Design review of a minibinder against DevR

The site on the transcriptional regulatory protein DevR (DosR) posed a mixed chemical problem. A binder had to cover a helical patch of small and nonpolar residues while also meeting the charges, hydroxyl groups and exposed loop backbone nearby.

The target sequence was: MSDAPAASAEAPIRVFLLDDHEVVRRGLYDLLDAEPDIEVVGEASTAEQALARGPALRPDVAVLDVRLPDGDGITVCRELRSRMPDLACLMLTSFDDEDALLDAIMAGAAGYVLKQIKGSDLVSAVRTVATGQSMLDPATTSRLMHSLRDPETTKDPEDDRLATLSERERSVLELIGAGLTNAQIAKRLYLSEKTVKNHISRLLGKLGVERRVQAAVIAAQVHEHEHQPEHGKGRS

The starting design, a 70-residue helical minibinder, was: MSELQRAKAEIEERFKKSKNKDKFDELEDLFDQAIEVVDDGDEYSEDLKKFAKNLFDKMLKELYSILKNE

Here is the predicted structure of the unmutated complex.
């Protein structure tokens, strides 16, 4: 019998988690910690915390949210890997962003996956990148290479960014465009004002703007398009 | 309003007159985050939604226990 013992059972994969969304971070912790070959050795909710804590913990894998309140997880990936070249970074996000994909590859990330994937697939991704393998799929890599070769992008960047908004964020954006205050938005959506502020901050980041008034302009443009009649009569 | 939004609103109302209102205030952000994960369509995996729902229920149970002991 040539079965090797399960050597990983004595040396679990050491994982560091970075996500500013506490419920998501706790859920990822619970999911990963349930696996006997995985140990979550540390957590952070900001880029600053991750850079301060991560190196001392000597993780094998860093699971990094792309969007952070004080920066982005791709920058954290770059900085951590400059200090720990063997660290495998798995980028985790709630949207498919071609610019983030390019930046992740250039920062040396081992994988780039969406938060929608099944928990078993996320666990599998951690195991894969811990071995030193890259999980960037050929289709994703091909799209990236196409973007690098084509300096003229034909897609409207605002439409792509709008697609990354959650239903809640779209509702908030619509109400910003209607001129409601945070207090009025909170009342309308049955949220606290603090939560409305958090949604506004997230949607500004997703839209690539720094100011509420810029989001209001985008919301007005979306409203205008939704009121346009169907294009194209069947004249043939 | 969703089921979770309704449950949060109910416990929030009960805590407005409680001497322990600060306990609800400490958890409010987590309630809102959990509701976001559960209710936000296809943004999150079923594993994360299940976790968020369980966390919501645990927080709700804790707050009702505080009210019972007042």
């Amino acid at each position: 019998m040539s079965d090797a013992p399960a050597a990983s059972a004595e040396a679990p994969i050491r994982v560091f988690l970075l996500d500013d969304h506490e419920v998501v971070r706790r859920g990822l912790y619970d999911l990963l910690d349930a696996e006997p070959d995985i140990e979550v050795v540390g957590e952070a909710s900001t880029a600053e915390q991750a850079l301060a804590r991560g190196p001392a913990l000597r993780p094998d894998v860093a699971v990094l949210d792309v969007r952070l309140p004080d920066g982005d997880g791709i920058t954290v990936c770059r900085e951590l890997r400059s200090r720990m070249p063997d660290l495998a970074c798995l980028m985790l996000t709630s949207f498919d962003d071609e610019d983030a994909l390019l930046d992740a590859i250039m920062a040396g990330a081992a994988g780039y996956v969406l938060k929608q994937i099944k928990g078993s697939d996320l666990v599998s991704a951690v195991r894969t990148v811990a071995t030193g393998q890259s999980m960037l799929d050929p289709a994703t890599t091909s799209r990236l290479m196409h973007s690098l070769r084509d300096p003229e992008t034909t897609k409207d960047p605002e439409d792509d960014r709008l697609a990354t908004l959650s239903e809640r964020e779209r509702s908030v954006l619509e109400l910003i465009g209607a001129g409601l205050t945070n207090a009025q938005i909170a009342k309308r959506l049955y949220l606290s004002e603090k939560t409305v502020k958090n949604h506004i901050s997230r949607l500004l980041g997703k839209l690539g703007v720094e100011r509420r008034v810029q989001a209001a302009v985008i919301a007005a443009q979306v409203h205008e398009h939704e009121h346009q009649p169907e294009h194209g009569k069947g004249r043939s | 309003m969703s089921e979770l939004q309704r449950a949060k609103a109910e416990i929030e109302e009960r805590f407005k007159k409680s001497k322990n209102k600060d306990k609800f205030d400490e958890l409010e952000d987590l309630f809102d985050q959990a509701i976001e994960v559960v209710d936000d369509g296809d943004e999150y995996s079923e594993d994360l939604k299940k976790f968020a729902k369980n966390l919501f229920d645990k927080m709700l149970k804790e707050l009702y226990s505080i009210l019972k002991n007042e």

The binder's second helix supplied mostly polar contacts, reaching the target's His21, Ser192 and Thr195, and its third helix lay against the target helix bearing Val23 and Gly27. All structures and outcomes here were computed, and none was measured by experiment. Each trial was made on the best design so far, called the baseline, and compared with it.

In the first trial, the variant with serine in place of both Glu36 and Phe51 was predicted to lose affinity. Glu36, in the second helix, had hydrogen-bonded to the target's His21, and Phe51, in the third, had rested on the target's Arg26, Gly27 and Asp30. The variant could not be placed reliably on the target, and the effects of the two changes could not be separated.

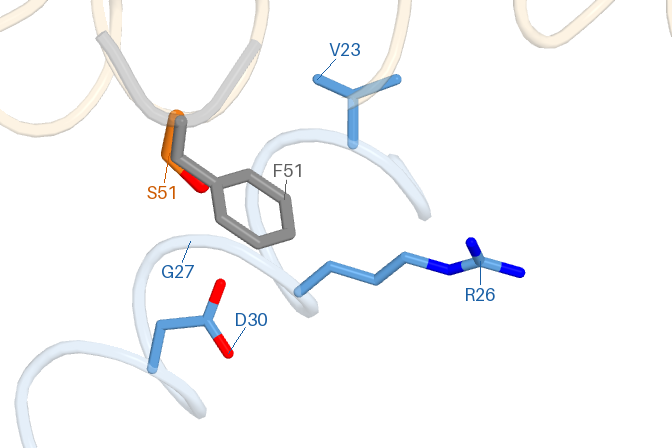
Serine (orange) in place of the binder's Phe51 (gray), with the target's Val23, Arg26, Gly27 and Asp30 in blue. Each close-up shows one of several predicted models, with close polar atoms joined by dashes; the description keeps to bonds found in a majority of the models.

With aspartate in place of Glu28 and isoleucine in place of Phe51, predicted affinity fell sharply. The first change shortened a second-helix side chain that had touched the target's Ser192, and the second exchanged a flat ring for a branched chain. No dependable model of the complex emerged.

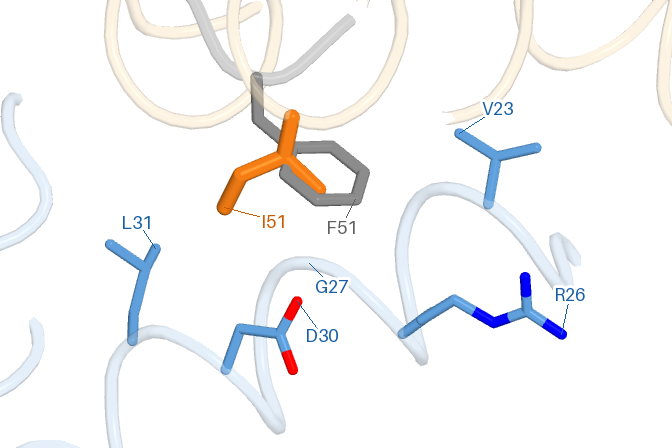
Isoleucine in place of Phe51, near the target's Arg26, Gly27 and Asp30.

Following a change to valine in place of Asp32 and leucine in place of Phe51, the target was predicted to be bound far worse than by the baseline. Valine could not supply the hydrogen bonds that Asp32 had made from the second helix to the target's Ser192 and Thr195, and leucine lacked the aromatic face. The binding geometry was again uncertain.

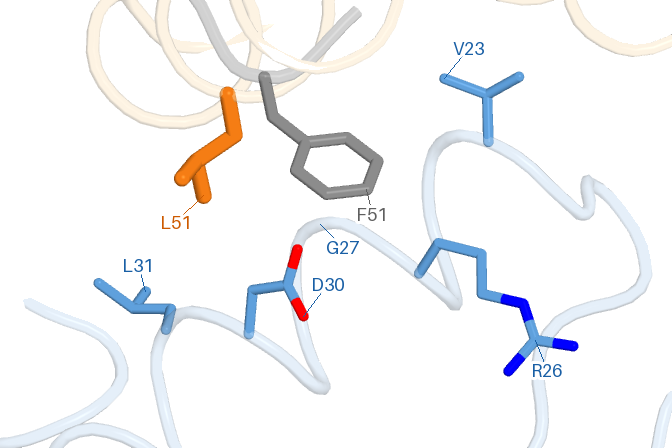
Leucine in place of Phe51, near the target's Arg26, Gly27 and Asp30.

When valine was put in place of Phe51 alone, modelled binding went down steeply. No trustworthy arrangement was found, but this time the loss belonged to one position. A helical glycine such as the target's Gly27 leaves a shallow hollow, which a broad ring probably covered better than a smaller side chain could. The starting design remained the baseline.

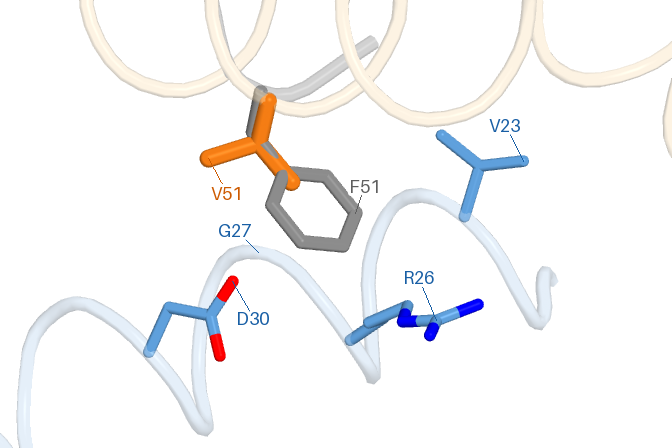
Valine in place of Phe51, near the target's Val23, Arg26, Gly27 and Asp30.

For isoleucine in place of Ala9 together with glutamine in place of Glu28, the prediction was far better binding. Ala9, in the first helix, had made no lasting contact, whereas Ile9 lay against the target's Tyr190. Gln28 touched the target's Ser192 as the glutamate had. The binder also gained hydrogen bonds from Gln5 and Lys8 to the backbone of Tyr190, and from Asp29 to Ser192. Added nonpolar surface, the removal of a charge, or both may have settled the binder against this target loop. Both changes entered the baseline.

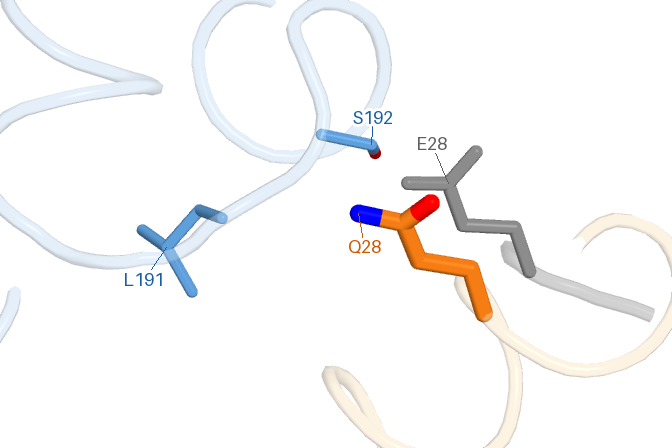
Glutamine in place of Glu28, near the target's Leu191 and Ser192.

Were tryptophan adopted in place of Asp32, the target was expected to be held more weakly. In the new baseline, the aspartate had touched the target's Leu191 and hydrogen-bonded to its Thr195 and the backbone of its Ser192. Tryptophan spread over the target's Tyr190, Leu191 and Ser192 without those bonds. The binder's Gln5 and Lys8 also let go of Tyr190, and its Gln28 left Ser192, which suggested that the bulky ring disturbed the surrounding polar contacts.

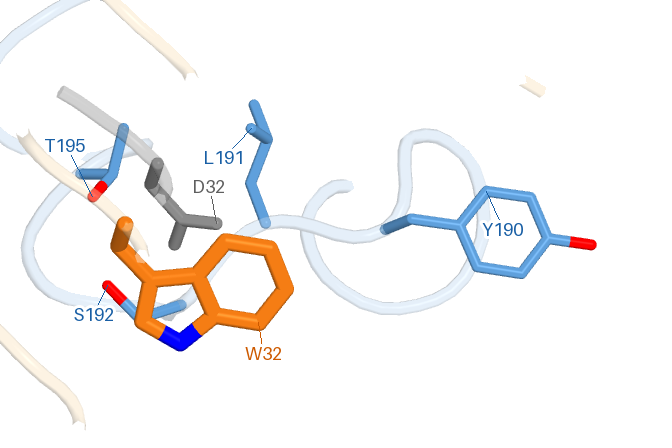
Tryptophan in place of Asp32, near the target's Tyr190, Leu191, Ser192 and Thr195.

The variant with isoleucine in place of Val37 and histidine in place of Leu48 was predicted to lose a great deal of affinity. Val37, in the second helix, had only grazed the target, while Leu48, in the third, had sat against the target's Val24, Gly27 and Leu28. A polar ring may have suited that nonpolar patch poorly, but the variant had no reliable placement, and crowding by the isoleucine could not be excluded.

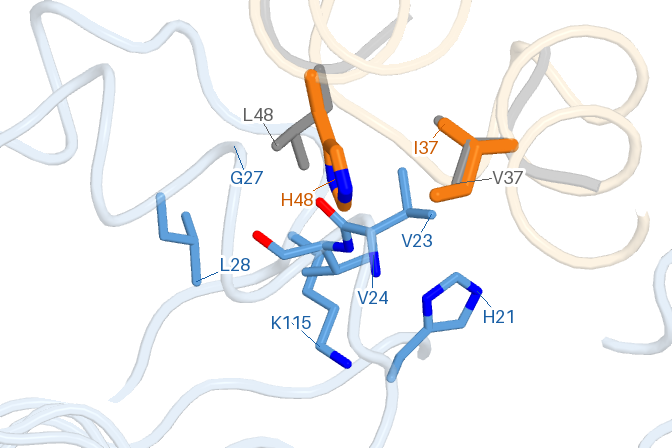
Histidine in place of Leu48 and isoleucine in place of Val37, laid onto the earlier design's pose, near the target's Val23, Val24, Gly27 and Leu28.

With tryptophan in place of Asp29 and asparagine in place of Glu43, computed affinity dropped steeply. Asp29, in the second helix, had formed a salt bridge with the target's Lys194 and a hydrogen bond to its Ser192. Glu43, in the loop after that helix, had paired with the target's Lys206. Removing both charges was a plausible cause, although the new complex was too uncertain to show it.

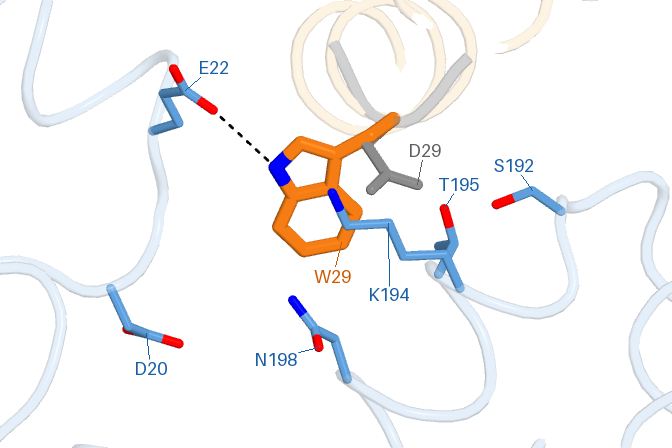
Tryptophan in place of Asp29, near the target's Ser192, Lys194 and Thr195.

Following a change to glycine in place of Asp32 and isoleucine in place of Glu43, the target was expected to be bound worse than by the baseline. Gly32 merely brushed the target's Leu191, and the aspartate's hydrogen bonds were gone. Ile43 still touched the target's Ser166 and escaped the like charge of its Glu169, but gave up the bridge to its Lys206. Elsewhere in the binder, Asp29 picked up a hydrogen bond to the target's Thr195, Glu36 came close to Glu169, and Gln5 lost its bond to the target's Tyr190. The losses apparently outweighed the gains.

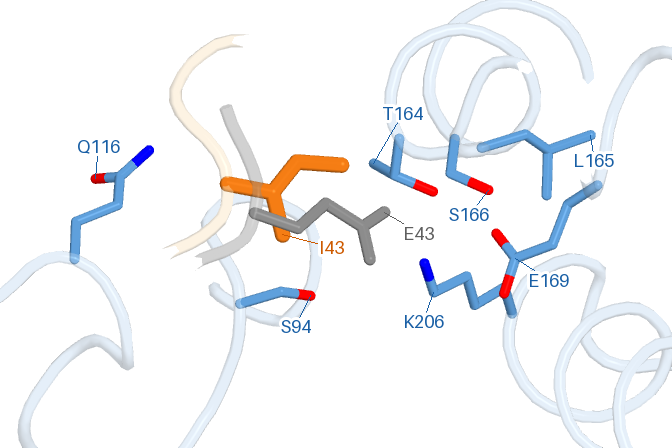
Isoleucine in place of Glu43, near the target's Ser166, Glu169 and Lys206.

When methionine was put in place of Phe15 and leucine in place of Phe31, predicted binding went up. These positions, in the first and second helices, had no persistent contact with the target before or after, so the contacts did not explain the gain. Altered packing within the binder was one possibility. Both changes were carried forward.

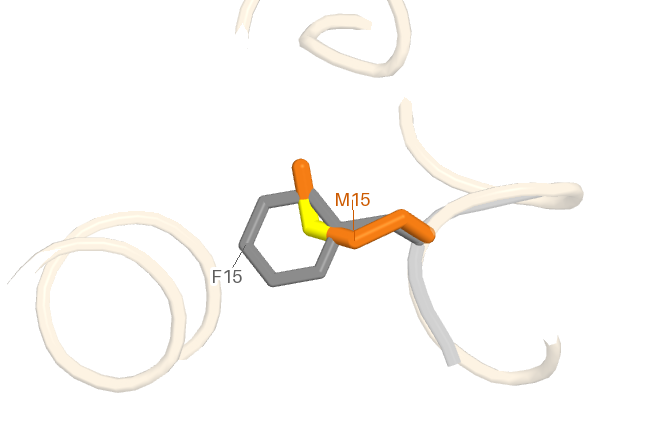
Methionine in place of Phe15, with no target residue close enough to be drawn.

For aspartate in place of Glu36 together with leucine in place of Tyr44, the prediction was far worse binding. By this stage Glu36 had a hydrogen bond to the target's His21, contact with its His199 and a salt bridge with its Arg202. The shorter aspartate kept only the bond to His21. In the binder's loop, Leu44 retained the tyrosine's contact with the target's Val24 and also reached its Lys115.

Neighboring contacts shifted too. The binder's Glu43 gained a backbone hydrogen bond with the target's Gln116, and the binder's Asp47 and Leu48 met the target's Leu31, with Leu48 leaving Val24. Lost reach at position 36 probably contributed, but its share could not be isolated.

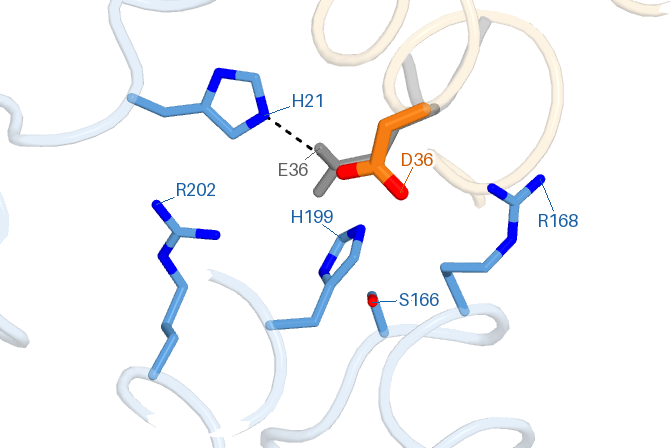
Aspartate in place of Glu36, near the target's His21, His199 and Arg202.

Were glutamine adopted in place of Glu36, the target was predicted to be held more weakly. Glutamine, similar in length but neutral, preserved the contacts with the target's His21 and His199 and lost the salt bridge to its Arg202. The binder's Asp39 gained a bridge to the target's Arg168, and the binder's Tyr44 touched the target's Lys115, without making up the difference. This pointed to a role for the charge itself at position 36.

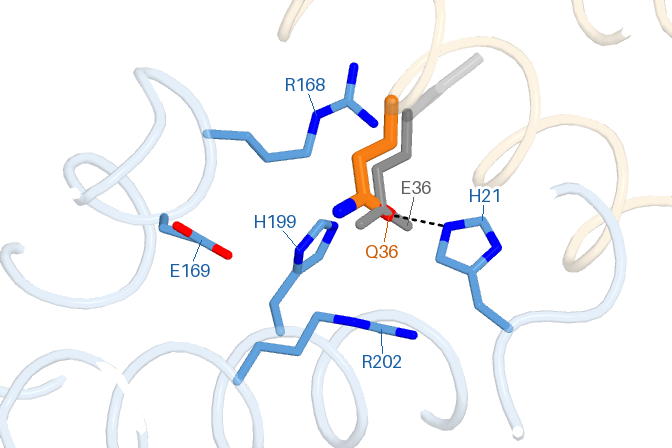
Glutamine in place of Glu36, near the target's His21, Arg168, His199 and Arg202.

The variant with alanine in place of Ile9 and glutamate in place of Gln28 was predicted to lose much of its affinity. Restoring these starting residues removed the contact between position 9 and the target's Tyr190, while position 28 stayed against the target's Ser192. The pair therefore still mattered in this baseline, though neither change had been tried alone.

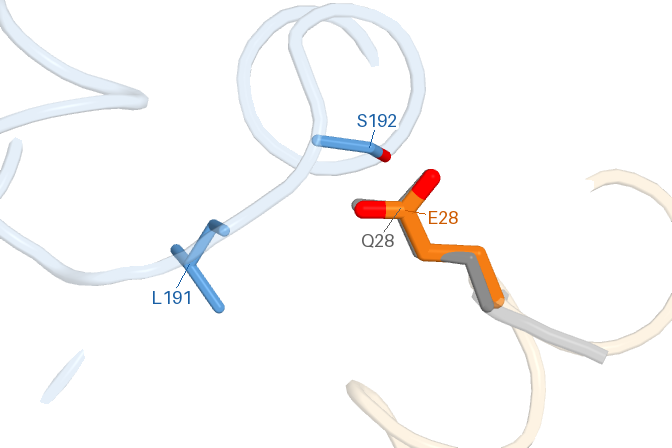
Glutamate in place of Gln28, near the target's Leu191 and Ser192.

With alanine in place of Lys8 and glycine in place of Leu30, modelled affinity fell a long way. Lys8 had hydrogen-bonded to the backbone of the target's Tyr190, and Leu30 had leaned on the target's Glu22. Besides the loss of those side chains, glycine may have loosened the second helix. The variant gave no credible complex in which to check either idea.

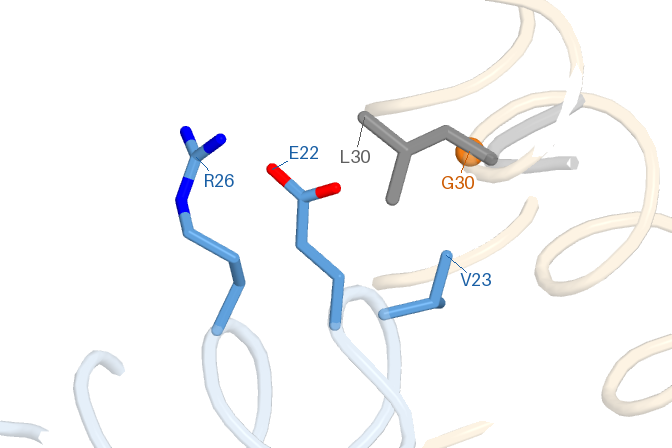
Glycine in place of Leu30, near the target's Glu22, Val23 and Arg26.

Following a change to lysine in place of Gln28 and valine in place of Phe51, the target was predicted to be bound far worse than by the baseline. The new contacts could not be determined. Valine alone had already been costly in place of the ring over the target's Gly27, so the trial said little about lysine beside the target's Ser192.

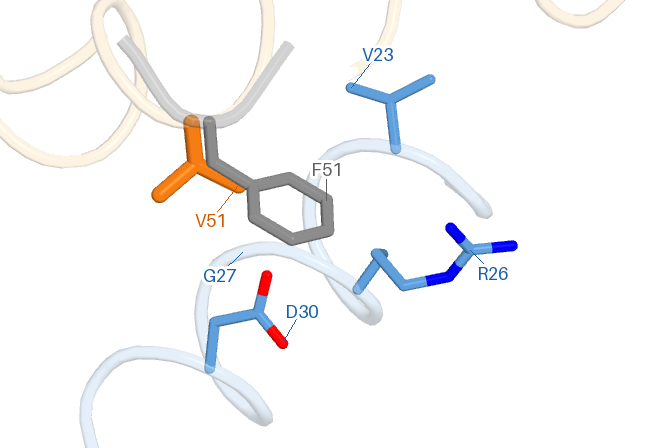
Valine in place of Phe51, beside the target's Val23, Arg26, Gly27 and Asp30.

When glycine was put in place of Ser45, computed binding went up. The serine, in the binder's loop, had touched the target's Gln116, whereas glycine made a backbone-to-backbone hydrogen bond with the target's Lys115. Glycine tolerates backbone angles that other residues resist, which may have let the two chains line up. The binder's Asp47 also gained contact with the target's Leu31, while the binder's Leu48 drew away from the target's Val24. The change was kept.

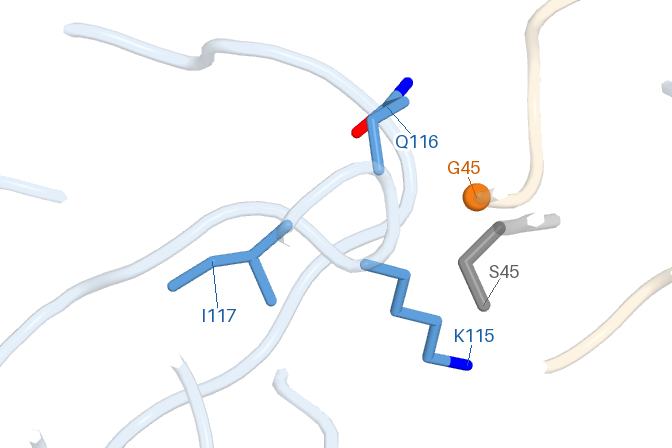
Glycine in place of Ser45, near the target's Lys115, Gln116 and Ile117.

That variant was the best design overall and was predicted to bind far better than the start, with a confidently modelled interface. It carried isoleucine in place of Ala9, methionine in place of Phe15, glutamine in place of Glu28, leucine in place of Phe31 and glycine in place of Ser45.

Its sequence was: MSELQRAKIEIEERMKKSKNKDKFDELQDLLDQAIEVVDDGDEYGEDLKKFAKNLFDKMLKELYSILKNE

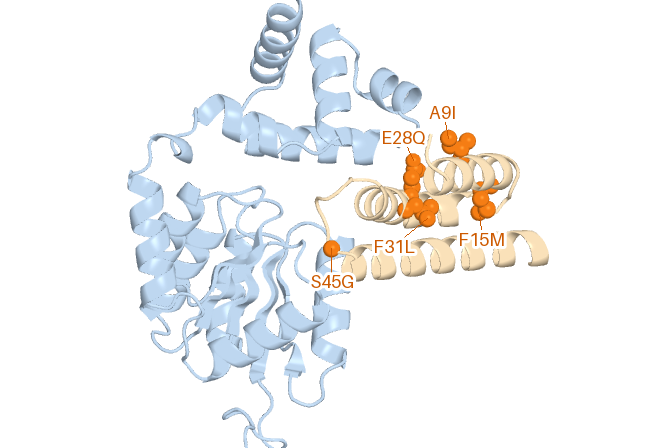
The final complex, with the target in pale blue, the binder in pale orange and the side chains that differ from the start as orange spheres.

The predictions favored a binder with a broad aromatic ring at position 51 over the target's Gly27, flanked by the binder's nonpolar Leu48 and Leu55. Along the second helix they favored a short acid at 32 for the target's Thr195 and a longer one at 36 to reach both its His21 and its Arg202. The binder's Asp29 paired with the target's Lys194, and the binder's Gln33 bonded to the backbone of the target's Glu22 and Val23, although neither position was tested alone. Ile9 and Gln28 were favored as a pair beside the target's Tyr190 and Ser192, Met15 and Leu31 as a pair without direct contact, and glycine at 45 where the two backbones met.

The clearest things to avoid were a small side chain at 51, a bulky ring at 32 and loss of the charge at 36. Every variant that replaced the binder's Lys8, Asp29, Leu30, Val37, Glu43, Tyr44 or Leu48 was also predicted to bind worse, but each carried a second change, so those warnings were less certain.